Reading nanobody substitutions against a response regulator receiver

The target is a bacterial response regulator receiver: MRKKEDKKRILIVDDDPAILDALRIVLEMEGYEVITLSSTDKIYKEVRSRKPSLILLDIWLPGGIDGTEVTRFIKAQEDLSHISVILISAVSNIRKMFKNSHADDFLAKPFDIDDVIEKANKYL

The starting nanobody, numbered sequentially along its chain rather than by an antibody scheme: QVQLVESGGGLVQPGGSLRLSCAASGSSISSYYVGWYRQAPGEQRESVASMDQNGRTYYADSVKGRFTISRDNAKNTVALQMNSLKPEDTAVYYCHALREEDGELVFYWGQGTQVTVSS

Folding the sequences together gives this model.
């Protein structure tokens, strides 16, 4: 691992390319390295190879997959449970879904740019 | 690779109970994160209950206290005991299994079983 110049790394998983692009731009401007995925199939491969410190994960994923379940699956892996997970959702009751997800925080769509930055800084 | 077949769905009155069962074949479920999703007409699938390979469970808020997931590794089955059923529980229920395979997160699904709760 390179020393103090290594960027902290964020993985974003969302099937909406506009959301991925918006979040990438904002977080890259803050100095983070950003990895984007439009589905869950490669999430393990990216997590193990790129070792992100934070995952932003949409609750509604392609194939009818529930992002809260993906979060619980990741957190159940002892070697990955240290990774912070923030759920992203447009649903009006995201706080209720968040409570049983084992995620560290949540971010409502449409998101406020300052809120995105604040939460990224909090967990990195 | 695992194959999953659900059974136990049906019609029940509000306040009633049903037990869903999911028979697995092709692989032992002991190495899988297992669970139940449901999908009501016009809605997205949602995770209802799940259990990791160490027995740790999750329940959606809407079913907590009423539903119980269990697994029997010796019989290679997963079950969902559903008590105090409400009309809102009406949906197709899918058994699923989830595991990392060759660096990819792989989901396996059953065909679904209909649960209808009506007064």
């Amino acid at each position: 691992m390179r020393k103090k110049e290594d960027k902290k790394r964020i993985l974003i998983v969302d099937d909406d390319p506009a959301i991925l692009d918006a979040l990438r731009i904002v977080l890259e401007m803050e100095g983070y390295e950003v990895i984007t995925l439009s589905s869950t199939d490669k999430i393990y491969k990216e997590v193990r190879s790129r070792k992100p410190s934070l995952i932003l994960l949409d609750i509604w994923l392609p194939g009818g997959i529930d992002g809260t379940e993906v979060t619980r699956f990741i957190k159940a892996q002892e070697d990955l449970s240290h990774i912070s997970v923030i759920l992203i959702s447009a649903v009006s009751n995201i706080r209720k879904m968040f409570k049983n997800s084992h995620a560290d925080d949540f971010l409502a769509k449409p998101f406020d740019i300052d809120d995105v930055i604040e939460k990224a800084n909090k967990y990195l | 690779q695992v194959q999953l077949v659900e059974s136990g769905g049906g019609l029940v009155q509000p306040g009633g109970s049903l037990r869903l069962s999911c028979a697995a074949s092709g692989s032992s479920i002991s190495s899988y994160y297992v669970g139940w999703y449901r999908q009501a007409p016009g809605e997205q699938r949602e995770s209802v209950a799940s259990m990791d390979q160490n027995g740790r469970t999750y329940y959606a808020d809407s079913v907590k206290g009423r539903f119980t997931i269990s697994r029997d590794n010796a019989k290679n089955t997963v079950a969902l005991q559903m008590n105090s059923l409400k009309p809102e529980d009406t949906a197709v229920y899918y058994c699923h299994a989830l595991r990392e395979e060759d660096g990819e997160l792989v989901f396996y699904w059953g065909q679904g079983t209909q649960v209808t709760v009506s007064s």

Nothing here was tested at the bench: all structures and effects on binding are a model's predictions.

Q: Should S31G/R56E/E100L/E104D bind worse than the starting nanobody, our first baseline?

A: No, it is predicted to bind better. In CDR3, the shorter D104 keeps the salt bridge to target K42 and adds one to K45, though it still lies near the like-charged D41. L100 stays against target Y44 but gives up the glutamate's salt bridge to R48. Positions 31 and 56 make no lasting contact before or after. No single substitution can take the credit, and all four enter the baseline.

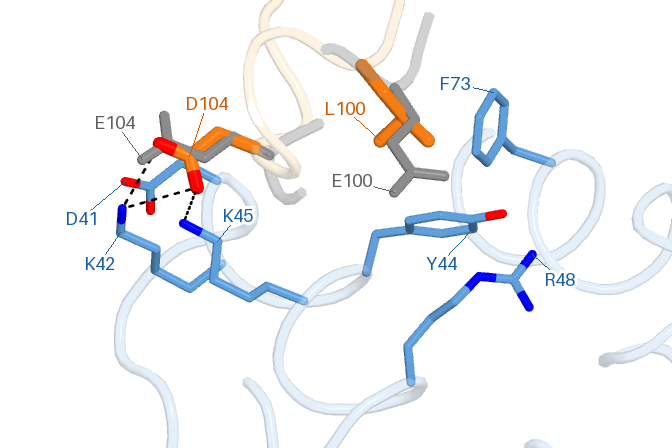
E104D and E100L near target K42, Y44, K45 and R48, with old side chains gray, new ones orange and target residues blue. Each close-up shows one of several predicted models, with close polar atoms joined by dashes; the text goes by what most predictions agree on, which may be fewer bonds.

Q: After L105V, how well does the nanobody bind?

A: Probably far less well, as the model can no longer place it reliably. In the baseline, L105 of CDR3 rests against target I43 and F73 while its backbone hydrogen-bonds to that of D41. Valine is shorter and branches next to the backbone, so it may fall short of this hydrophobic patch.

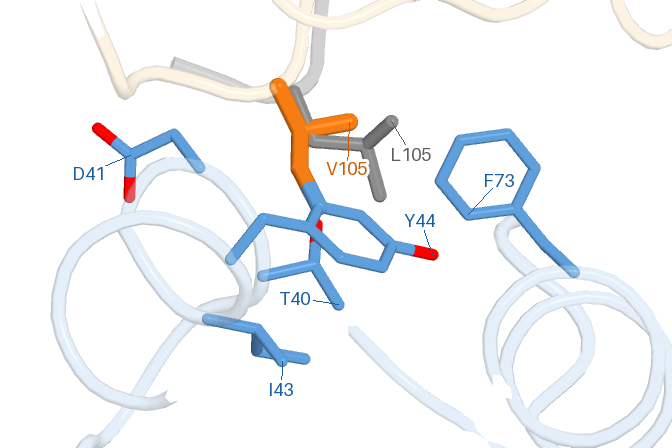
L105V with target D41, I43 and F73.

Q: Is Y33W/D104R/L105I/F107L predicted to be better, worse or tied?

A: Much worse, with no dependable binding arrangement. The substitutions alter the residues facing target F73 (Y33 and L105) and I65 (F107), and put a positive charge where D104 paired with target K42 and K45. Repulsion is plausible, but the blame cannot be divided.

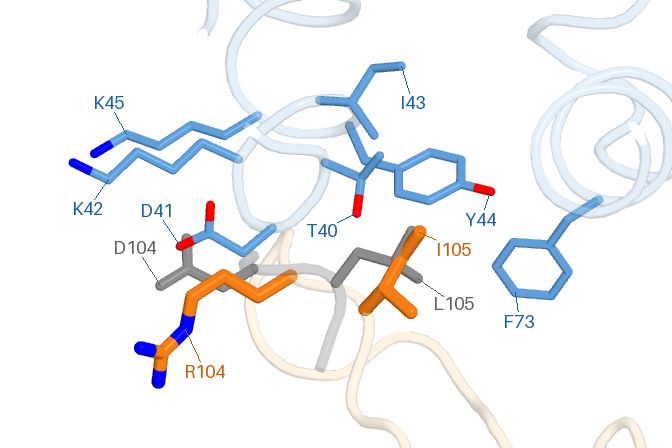
L105I and D104R with target D41, K42, K45 and F73.

Q: Does D104Y make the nanobody stick better?

A: No, predicted binding gets worse. Tyrosine lies against target D41 and K42, but the salt bridges to K42 and K45 vanish, as does the backbone hydrogen bond from binder D102 to K45. Pairing with the lysines seems to matter more than escaping the nearby negative charge.

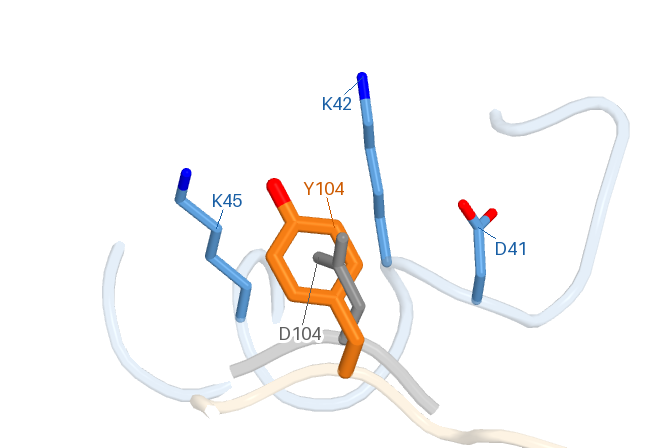
D104Y with target D41, K42 and K45.

Q: Is D104G worth synthesizing for tighter binding?

A: No, it is expected to bind far worse. Glycine only grazes target D41 and Y44, and the salt bridges go. Binder S47, D102 and L105 also lose backbone hydrogen bonds to the target, despite new contacts from Y33 and L100. Added flexibility may compound the loss of charge, which would explain why glycine fares worse than tyrosine.

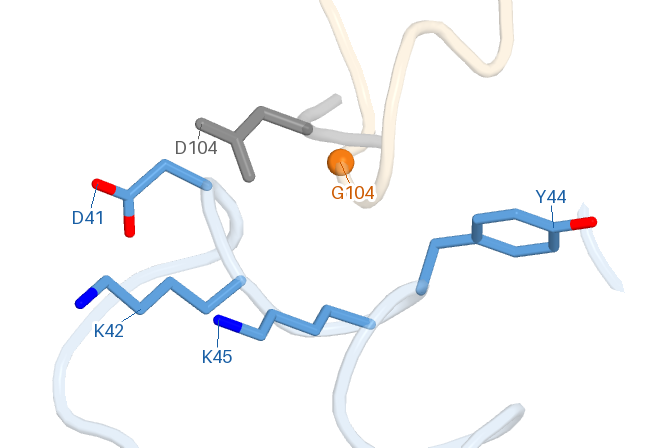
D104G with target D41, K42, Y44 and K45.

Q: Should T57A bind worse than the baseline?

A: No, the prediction improves, and T57A joins the baseline. Neither threonine nor alanine at this CDR2 position keeps in touch with the target. Framework residue W109 gains a contact with target I65, but it lies far along the chain, and the contacts offer no direct explanation.

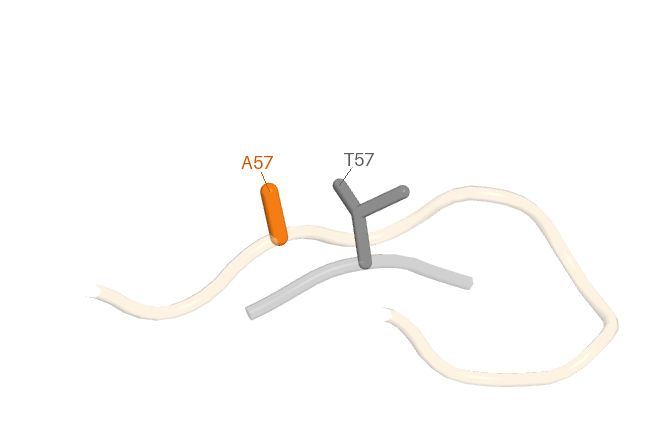
T57A, with no target residue close enough to be drawn.

Q: How well does the F107L mutant bind?

A: Probably much less well. In CDR3, F107 touches target I65 and E69, whereas leucine reaches only I65. Binder W109 also shifts from I65 toward target G63 and G64. The broad, flat ring seems to fill this space in a way that a smaller hydrophobic side chain cannot.

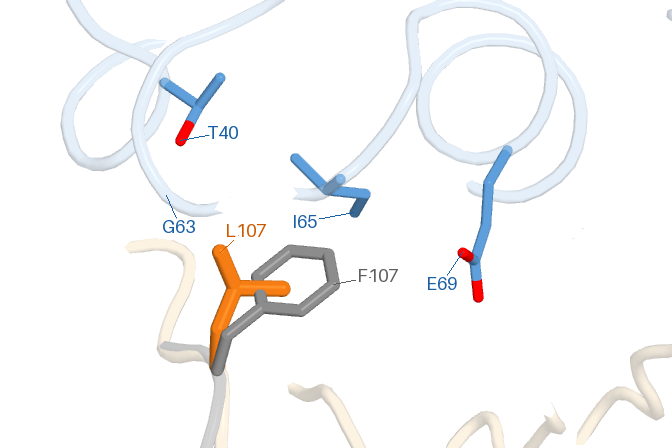
F107L with target G63, I65 and E69.

Q: Which tag fits Y33L: better, worse or tie?

A: Worse, and by a large predicted margin. In CDR1, Y33 sits against target F73. Leucine keeps that contact and adds E69, while binder W109 loses I65. A likely reading is that one aromatic ring suits another better than leucine does, so touching more residues need not mean a better fit.

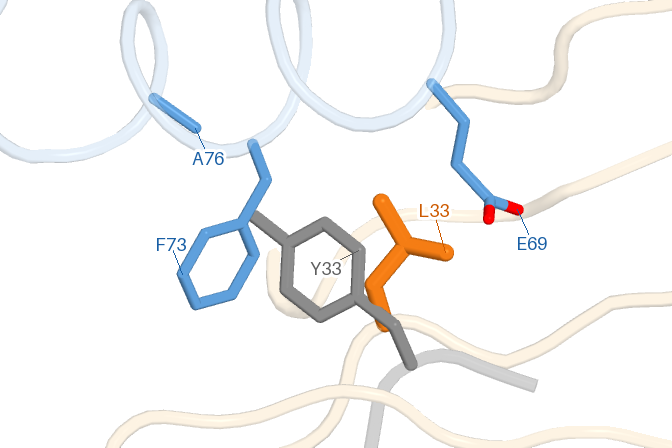
Y33L with target E69, F73 and A76.

Q: Does F107Y strengthen binding?

A: No, the model predicts weaker binding. Tyrosine keeps the contacts with target I65 and E69 and adds a hydrogen bond to E69, but binder W109 again loses I65. Keeping the ring appears to soften the loss compared with leucine, while the hydroxyl may cost more to accommodate than its bond repays.

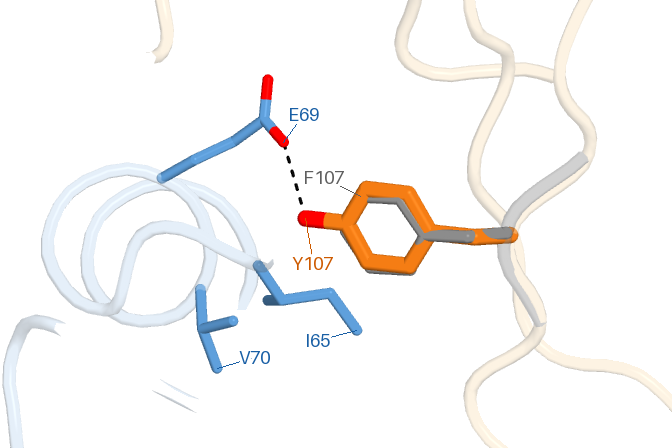
F107Y with target I65, E69 and V70.

Q: Would L105E be worth making?

A: No, it probably binds far worse, and no trustworthy complex emerges. In the present baseline, L105 nestles among target D41, V70 and F73. Glutamate would bring a negative charge into a largely hydrophobic site beside an aspartate. Together with the valine result, this suggests that both shape and hydrophobicity matter here.

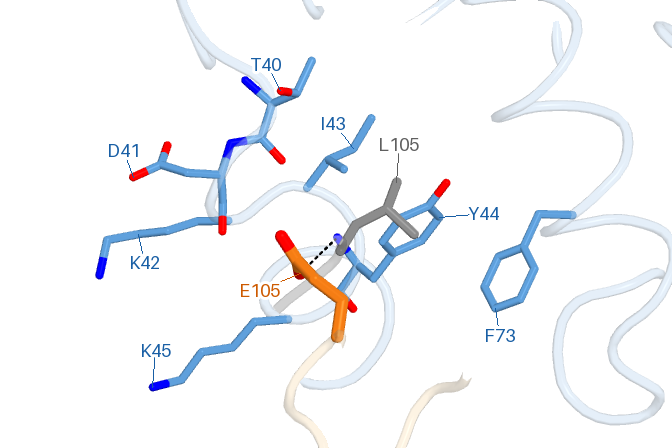
L105E with target D41, I43 and F73.

Q: Should we expect S50N to bind worse than the baseline?

A: No, about the same. Asparagine preserves this CDR2 serine's hydrogen bond to target R72 and also touches E69, as binder H96 now does. Either small polar side chain seems adequate, and the baseline keeps serine.

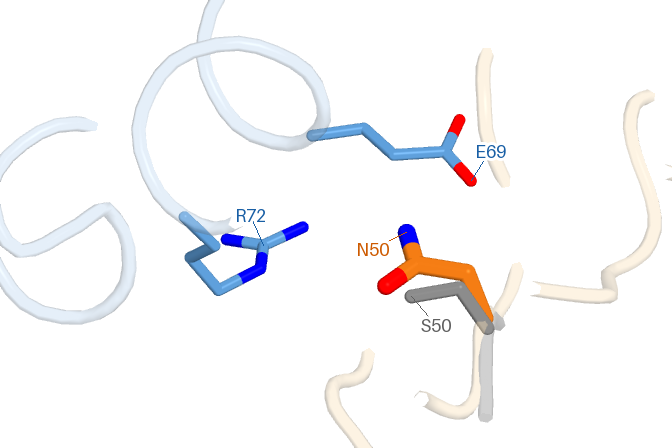
S50N with target E69 and R72.

Q: What happens to binding after Y58G/G103Q/D104Q/F107L?

A: It is predicted to fall sharply, and the model finds no convincing way to dock the mutant. It loses the Y58 ring that lay against target R72 and H102, the charge at 104 and the ring at 107. It also adds a side chain at G103, whose backbone bonds to target K45 in this baseline. F107L was damaging alone, but the others' shares are unknown.

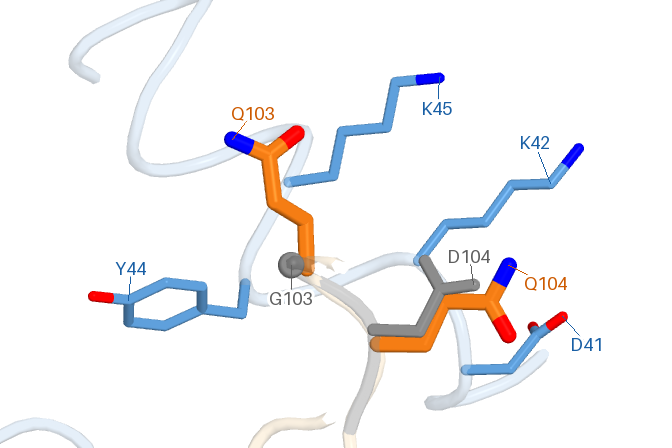
D104Q and G103Q with target D41, K42, Y44 and K45.

Q: Does the prediction for L98I come out better, worse or tied?

A: Far worse. In CDR3, L98 touches target E69, and isoleucine touches both E69 and F73. However, binder Y37 and W109 both lose contact with target I65. Moving the branch closer to the backbone may shift how the nanobody sits, though these contacts hardly explain so large a drop.

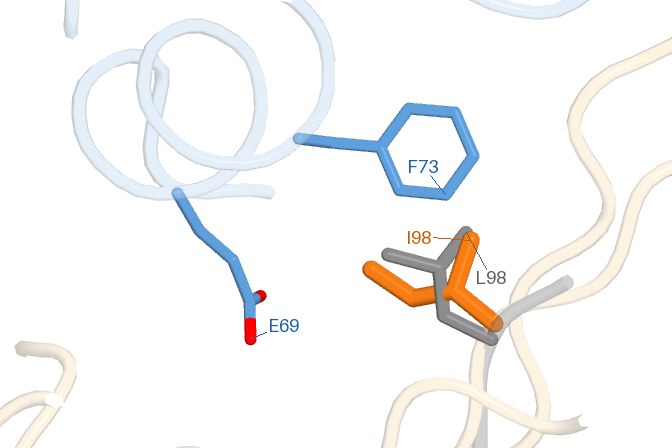
L98I with target E69 and F73.

Q: Does S50K/Y58D/L100V/G103W give a firmer grip?

A: No, a much weaker one is predicted. K50 trades the bond to target R72 for a hydrogen bond to T68 and a salt bridge to E69. W103 spreads over target Y44, K45 and R48, and V100 retains Y44 and F73. But D58 only brushes target R72 and N100, and framework Y37 and S47 lose contacts around target I65 and D66. The new interactions apparently fail to compensate, and no one substitution can be singled out.

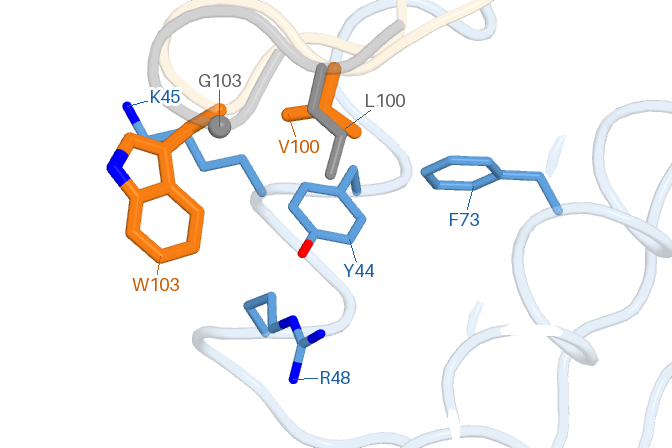
G103W and L100V with target Y44, K45, R48 and F73.

Q: If tighter binding is the goal, is G103V worth synthesizing?

A: No, it is computed to bind far worse. Valine keeps the backbone hydrogen bond to target K45 and adds side-chain contact there, but neighboring binder D104 loses its salt bridge to that lysine. Glycine may allow a CDR3 bend that aims the aspartate well.

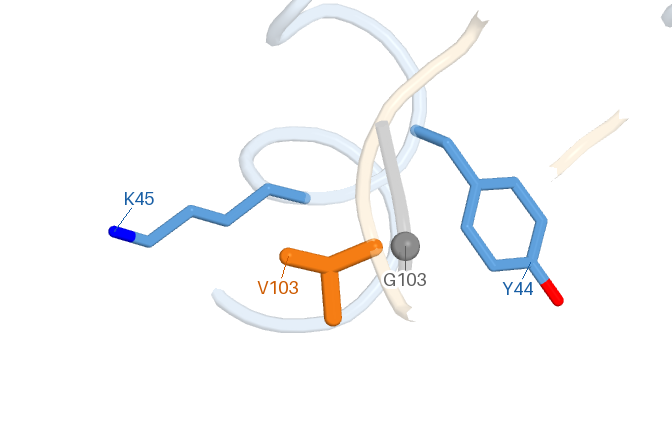
G103V with target Y44 and K45.

Q: Should L100Y bind worse than the baseline?

A: Yes, far worse in the model, which cannot settle on a bound position. Binder L100 lies against target Y44 and F73. Another ring might seem a natural partner for them, but tyrosine may be too bulky or rigid for the space.

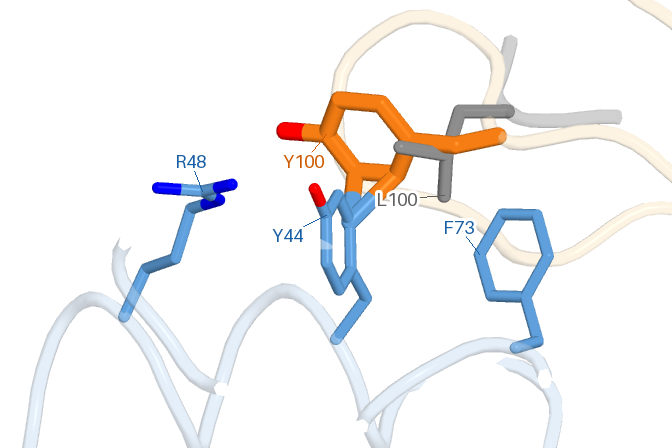
L100Y with target Y44, R48 and F73.

Q: After Y58W, how well does the nanobody bind?

A: Probably better than before, so this mutant becomes the baseline. Tryptophan stays against target R72, lets go of H102 and gains a hydrogen bond to the backbone of target N100. Its larger ring offers arginine a broad face and carries an NH donor, either of which could account for the gain.

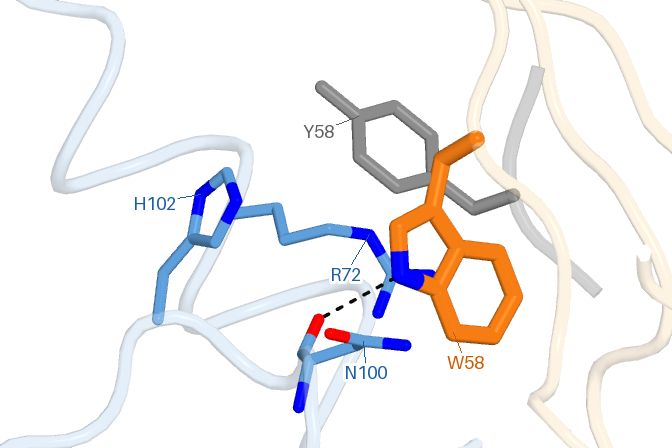
Y58W with target R72, N100 and H102.

Q: On this baseline, is Y33L better, worse or a tie?

A: Worse by prediction, though less severely than before. Leucine touches target F73 just as tyrosine does, so the contacts alone do not explain the loss. Seeing it in both backgrounds supports a preference for the ring.

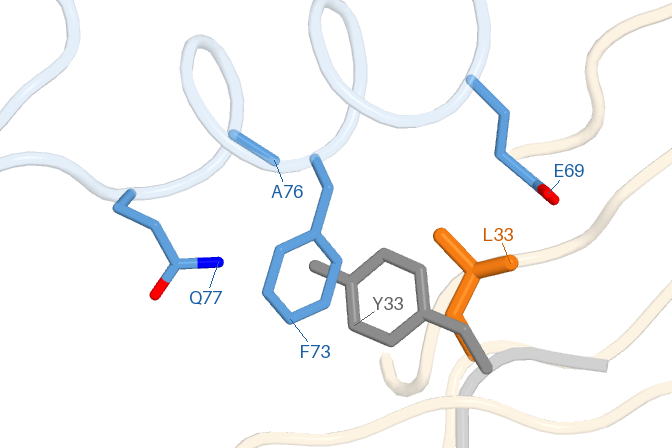
Y33L with target E69, F73, A76 and Q77.

The best design carries S31G/R56E/T57A/Y58W/E100L/E104D. It has a confidently modelled interface and is predicted to bind far better than the start.

Its sequence is: QVQLVESGGGLVQPGGSLRLSCAASGSSISGYYVGWYRQAPGEQRESVASMDQNGEAWYADSVKGRFTISRDNAKNTVALQMNSLKPEDTAVYYCHALRLEDGDLVFYWGQGTQVTVSS

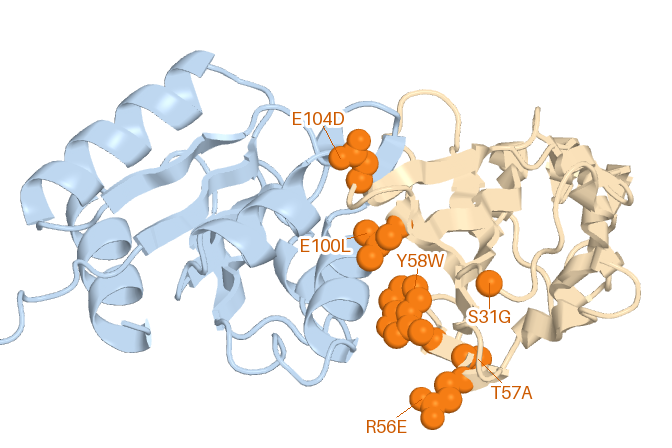
The whole final complex, with the target pale blue, the binder pale orange and side chains that differ from the start as orange spheres.

The predictions favor a binder that covers target F73 and its neighbors with closely fitted hydrophobic side chains: tyrosine at 33 and leucines at 98, 100 and 105. They favor phenylalanine at 107 against target I65, and aspartate at 104 to pair with target K42 and K45, with glycine before it. Near target R72, they prefer tryptophan at 58 and accept serine or asparagine at 50. Binder Y37, S47 and H96 supply hydrogen bonds around target D66 and E69, although substitutions there were not tried.

The predictions argue against removing the charge at 104, putting valine at 103, shortening or charging 105, placing tyrosine at 100, and swapping the rings at 33 or 107 for leucine. Even modest changes such as L98I and F107Y are disfavored, so judge any new contact alongside what it displaces.